# A nanobody against a bacterial DUF7768 domain-containing protein

The starting design was a nanobody that lay across a largely helical face of its target, a bacterial DUF7768 domain-containing protein, using both its framework and its three binding loops (CDRs).

Target sequence: MNITKTNETNIEQKKSEEKKIVFICSPFAGDIEGNTERARRYGRFAVTKNAIPIIPHLMYPQFLCEDEPEERKLGLAMGLVLLSKCQELWVFGGKVTSGMAVEIDKAKSVNMPIRYFDTHCKPVGGMR

Starting design: EVQLVESGGGLVQAGGSLRLSCVASGIDYGSDFSAWYRQPPGNERDWVATIFDGVEFLADSVKGRFTVSRDNAKNTLYLQMNSLEPEDTATYYCWDEPVGIWGQGTLVTVSS

The two are predicted to dock like this:
Amino acid sequence: MNITKTNETNIEQKKSEEKKIVFICSPFAGDIEGNTERARRYGRFAVTKNAIPIIPHLMYPQFLCEDEPEERKLGLAMGLVLLSKCQELWVFGGKVTSGMAVEIDKAKSVNMPIRYFDTHCKPVGGMR
Amino acid sequence: EVQLVESGGGLVQAGGSLRLSCVASGIDYGSDFSAWYRQPPGNERDWVATIFDGVEFLADSVKGRFTVSRDNAKNTLYLQMNSLEPEDTATYYCWDEPVGIWGQGTLVTVSS
């Protein structure tokens, strides 16, 4: 279909301005209440950067039982499926946890861009 | 009740090797999502290695030197540590993600 050059140009400009879908990678286990509050802040930060945040560890605990080991594993597995549909991985905090390591490795295996931030949402070069 | 017990720590010279074990007891410990962390003296606990669904994940600082494995028949998680450096000195803890428990830790001291 040959759309007019003006219409094609406008469509391409609109597509280049579309928001990126980003996966929010941050701690959850351990200090669940504190990690949940921090994850909310990371989600808001992504919104302020004109991104669409995907935060499975804010979503799945609403209907999966955190105390059930198989549901804990299921949440991570479903999160990895969602990660595969995101454009970037955004990693927050100063430490990598066991669950975050799995997500980071998945992103690396598919050459997904990874951005690192501290707990105050400031860019950093990487994590320990 | 579920317990994790680490063993195999000790004093070793730089360049040496150690193998740590974490034995789980108390339930049918069929977890395929287990990890090693370490706590250097005076510092916070850091992630070292994870085994998830039979796949090994390693922190960058230990890649090429450490490996993690699991023997399900023995309910035991292993950490093979080679080419040890003084910076590897720490108390090593195993962690079971689905149950959410820690072991008591085993001390590894690497002398220069």

All structures and effects on binding described here were computed, not measured. Numbering is sequential along each chain and follows no antibody scheme.

In the framework, Trp47 rested on target Val96, Thr97, Ser98 and Ala101, and Asp46 paired with target Lys95. Binder Tyr37 and Thr50 hydrogen-bonded to target Ser98, while Phe33, Phe52 and Phe57 covered the surface around target Leu76 and Val102. Binder Asp32 and Glu97 formed salt bridges with target Lys73 and Arg72, respectively, and binder Pro98 leaned on target Pro69.

## The loops facing target Pro69 and Lys73

The first trial predicted that, if P98D were made, binding would be severely compromised. The proline had packed against target Pro69, whereas the variant could not be placed reliably, leaving the cause open.

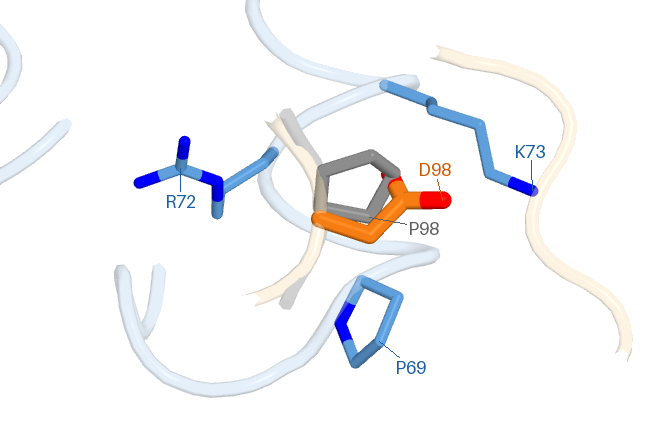
P98D near target Pro69, Arg72 and Lys73, with the old side chain gray, the new one orange and target residues blue. Only one of the repeated predictions is pictured each time, with dashes for its possible hydrogen bonds; some don't hold up in repeat predictions, and the text doesn't count them.

For D32Y+P98R, the binding outlook was likely very negative. The pair removed the acid that bridged to target Lys73 and the ring that met Pro69. No dependable pose emerged, and neither substitution could be blamed alone.

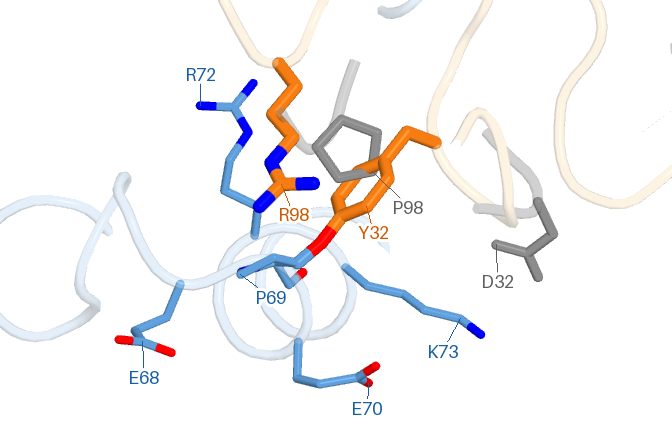
D32Y+P98R beside target Glu68, Pro69, Glu70, Arg72 and Lys73.

Next came P98E, which was predicted to worsen binding greatly. The longer acid also gave no trustworthy contacts to interpret, and the starting sequence remained the working design.

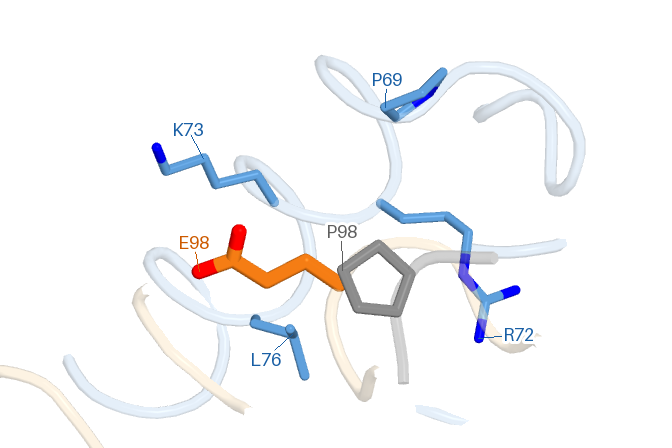
P98E with target Pro69, Arg72, Lys73 and Leu76.

If V99R were made, binding would probably improve. Valine had only grazed target Pro69, whereas arginine packed against it, plausibly through its longer reach. Binder Phe33 also gained contact with target Gly99, and binder Glu44 with target Lys95. V99R entered the working design.

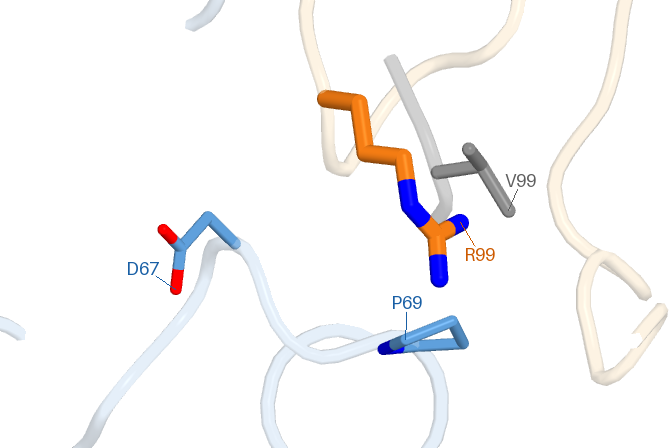
V99R near target Asp67 and Pro69.

## Around target Leu76 and Arg72

The outlook for G30E+F52Q was likely neutral. Gly30 had brushed target Glu70, and glutamate found no steady partner. Gln52 kept the phenylalanine's contact with target Val102 but lost Lys73 and Leu76, and binder Pro98 lost a contact with target Arg72. Binder Phe33 reached Val102, perhaps compensating. Neither substitution was kept.

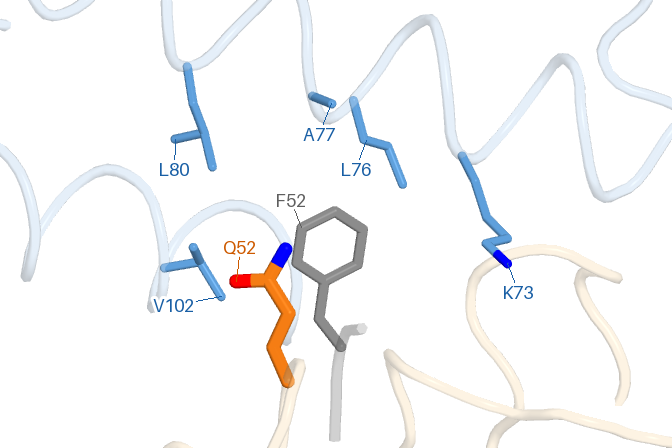
F52Q among target Lys73, Leu76, Ala77, Leu80 and Val102.

G100R tended to worsen modelled binding. Where glycine had made no steady contact, arginine packed against target Ala29 and Ile32 and bridged to Glu66, while binder Asp46 gained target Arg128. However, the new charge lay near target Arg72, and binder Phe33 and Pro98 lost contact with target Gly99 and Arg72, respectively. With binder Arg99 adjacent, crowded positive charge may have outweighed the gains.

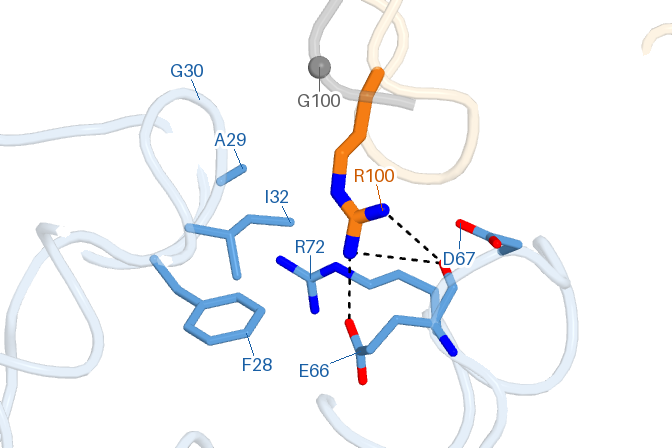
G100R with target Ala29, Ile32, Glu66 and Arg72.

With D53E+P98D, binding would probably be little changed. Position 53 had no steady partner either way, and Asp98 exchanged the proline's contacts with target Pro69 and Arg72 for Lys73. Elsewhere, binder Phe33 and Phe52 shifted partners and Glu44 left target Lys95. The pair was not kept, but it showed that the cost of P98D depended on context, possibly on Arg99 or Glu53.

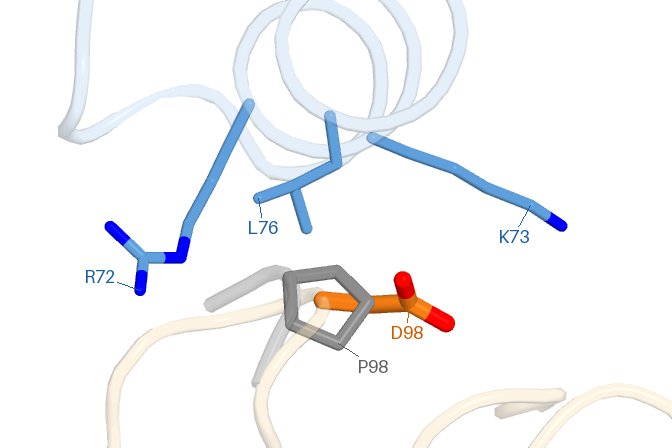
P98D near target Arg72, Lys73 and Leu76, with the old binder laid onto the new pose.

For V55K+P98W, the predicted outlook was positive. Lys55 formed a salt bridge with target Asp105, where valine had had no steady partner. Trp98 gave up target Pro69 but spread across Arg72, Lys73 and Leu76 and made a backbone hydrogen bond to Arg72. A broad indole suits both leucine and the hydrocarbon stems of basic residues, although neither substitution was tested alone. Binder Phe33 moved from target Gly99 to Val102, and binder Glu44 and Arg99 lost their packing. Both substitutions were carried forward.

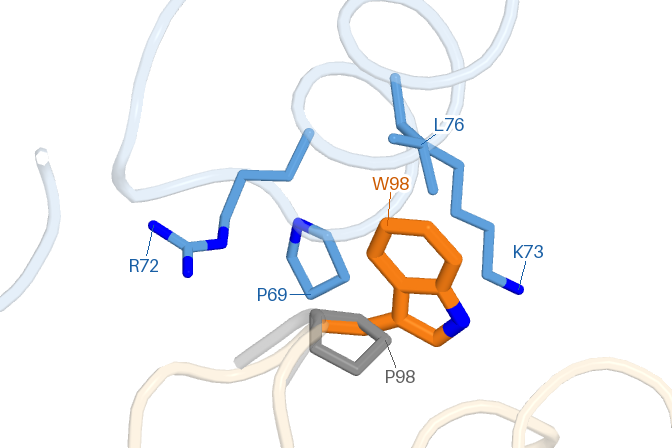
P98W with target Pro69, Arg72, Lys73 and Leu76, the old binder superposed on the new pose.

The next trial considered W98Q, which was expected to weaken binding. Glutamine touched only target Pro69, surrendering the hydrogen bond and the packing on Arg72, Lys73 and Leu76. Since Lys55 remained, this supported a contribution from the tryptophan itself.

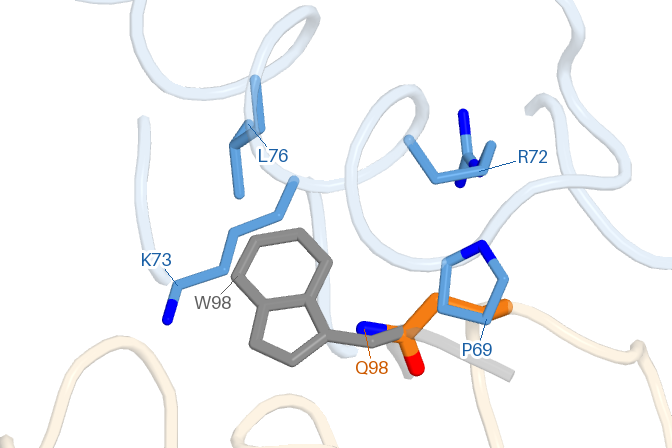
W98Q beside target Pro69, Arg72, Lys73 and Leu76.

## The surfaces at target Asp105 and Pro69

If F57W were made, binding would probably suffer. Tryptophan kept target Val102 and Asp105 and added a hydrogen bond to the latter, but lost Ala101. The smaller ring may have fitted this helix more closely.

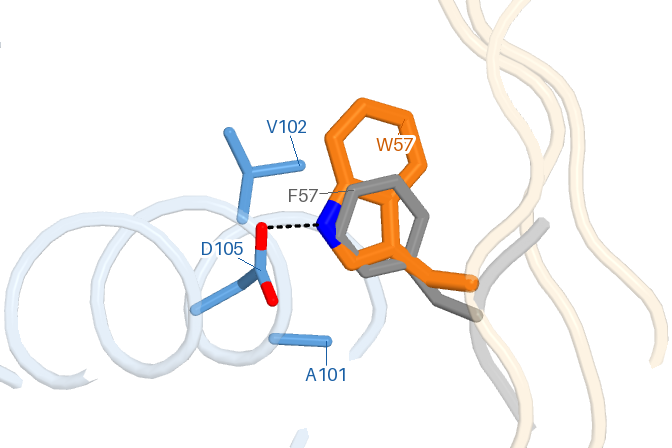
F57W against target Ala101, Val102 and Asp105.

The computed outlook for R99F was neutral. Phenylalanine packed against target Pro69, which arginine by now only skimmed, but that contact apparently added little. Arg99 stayed.

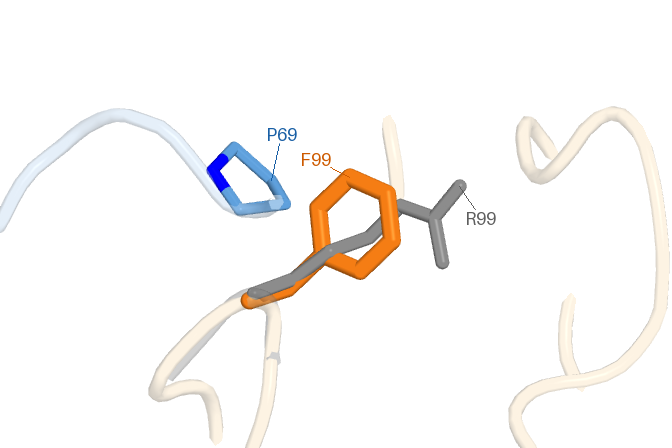
R99F next to target Pro69.

F57W+E97K came next, and sharply worsened predicted binding. Phe57 had covered target Ala101, Val102 and Asp105, and Glu97 had made a backbone hydrogen bond to target Arg72, but the variant had no reliable pose. Because F57W alone had cost less, the charge reversal near Arg72 probably added to the damage.

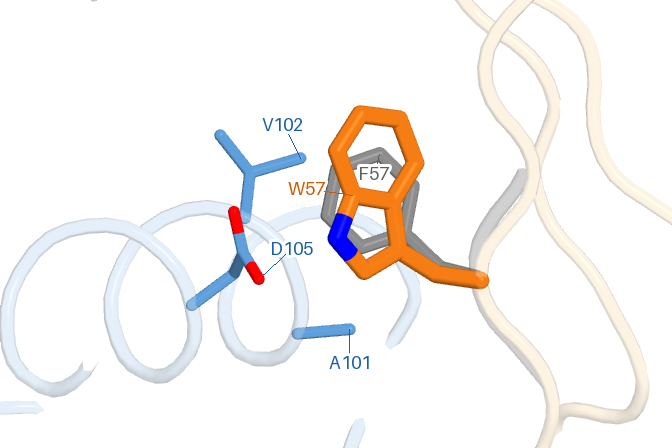
F57W with target Ala101, Val102 and Asp105, the variant laid onto the earlier design's pose.

Were R99P made, binding would probably be much weaker. Position 99 lost only a glancing contact with target Pro69, but neighbouring Trp98 lost its hydrogen bond to target Arg72 and its packing on Leu76. Proline's constrained backbone may have distorted the loop.

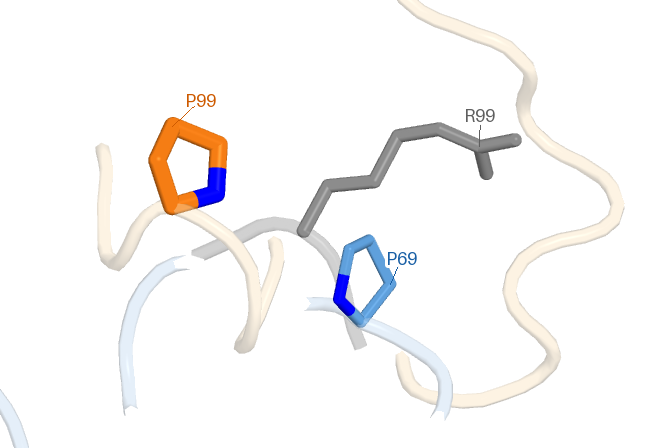
R99P near target Pro69.

## The rim at target Glu66 and the binder's CDR1

For R99L+G100R, the binding outlook was likely positive. Leu99 stayed peripheral, brushing target Pro69 and Arg72. Where Gly100 had merely grazed Arg72, arginine packed against it and target Ala29 and bridged to Glu66, while binder Asp46 again gained target Arg128. The like charge of Arg72 was still close, but removing Arg99 may have made it tolerable. Lys55 and Trp98 had also arrived since G100R was first tried, so this explanation remained tentative. Both substitutions joined the working design.

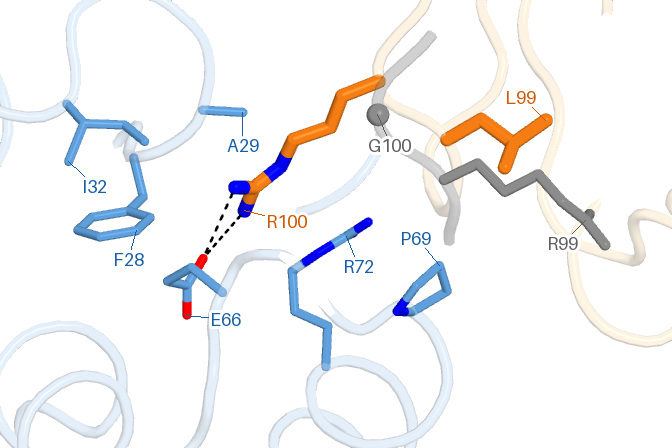
R99L+G100R with target Ala29, Glu66, Pro69 and Arg72.

S34M+D53E tended to leave predicted binding alone. Neither position held a steady target contact before or after, and the pair was not retained.

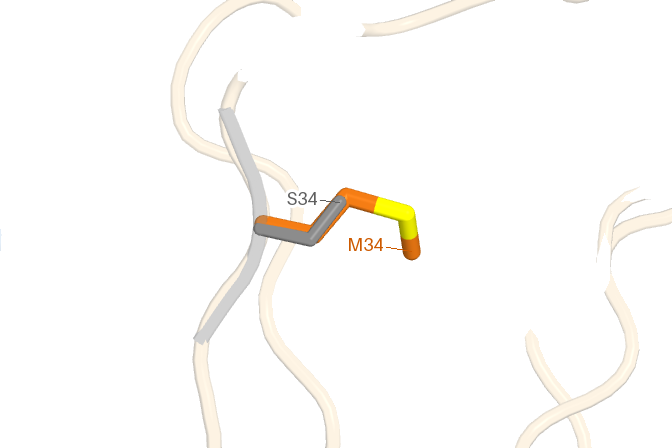
S34M, with no target residue close enough to be drawn.

If L99K+R100H were made, binding would probably be compromised. Lys99 only brushed target Arg72, and His100 kept the packing on target Ala29 and Arg72 but lost the bridge to Glu66. Binder Asp46 also lost target Arg128, and Glu97 its backbone hydrogen bond. Histidine, shorter and mostly uncharged, was plausibly a poor partner for Glu66, though the lysine may have shared the blame.

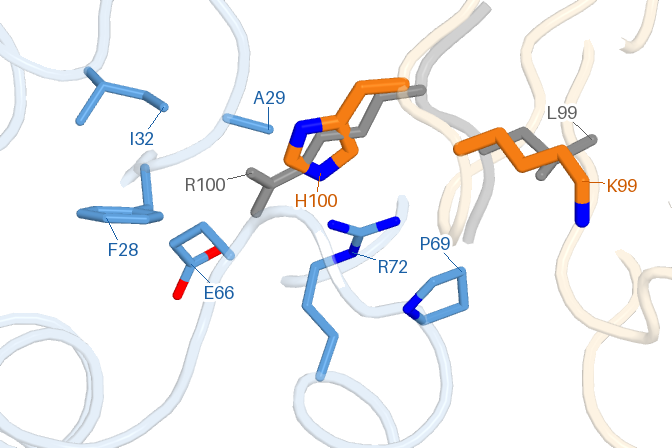
L99K+R100H with target Ala29, Glu66, Pro69 and Arg72.

## The whole interface

The best design carried V55K+P98W+V99L+G100R. It was predicted to bind far better than the start, with a confidently modelled interface.

Final design: EVQLVESGGGLVQAGGSLRLSCVASGIDYGSDFSAWYRQPPGNERDWVATIFDGKEFLADSVKGRFTVSRDNAKNTLYLQMNSLEPEDTATYYCWDEWLRIWGQGTLVTVSS

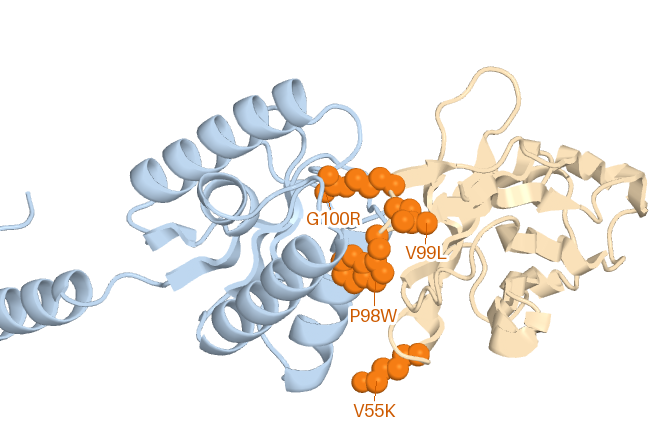
The final complex, with the target pale blue, the binder pale orange and side chains that differ from the start as orange spheres.

The predictions favored a binder with an aromatic core: Phe33, Phe52 and Phe57 around target Leu76 and Val102, although position 52 tolerated glutamine in a paired trial. Binder Trp47, Tyr37 and Thr50 around target Ser98, and the acids Glu44 and Asp46 at target Lys95, also carried the interface but were never varied. The bridge from Lys55 to target Asp105 did not appear in the final model, so its value was uncertain.

In CDR3, they favored glutamate at 97, a large aromatic at 98 to cover target Arg72, Lys73 and Leu76, and a long cation at 100 to reach target Glu66, with leucine rather than another arginine beside it. They disfavored proline at 99, glutamine in place of Trp98, acids at 98 in the starting loop, a bulkier ring at 57 and, probably, a positive charge at 97.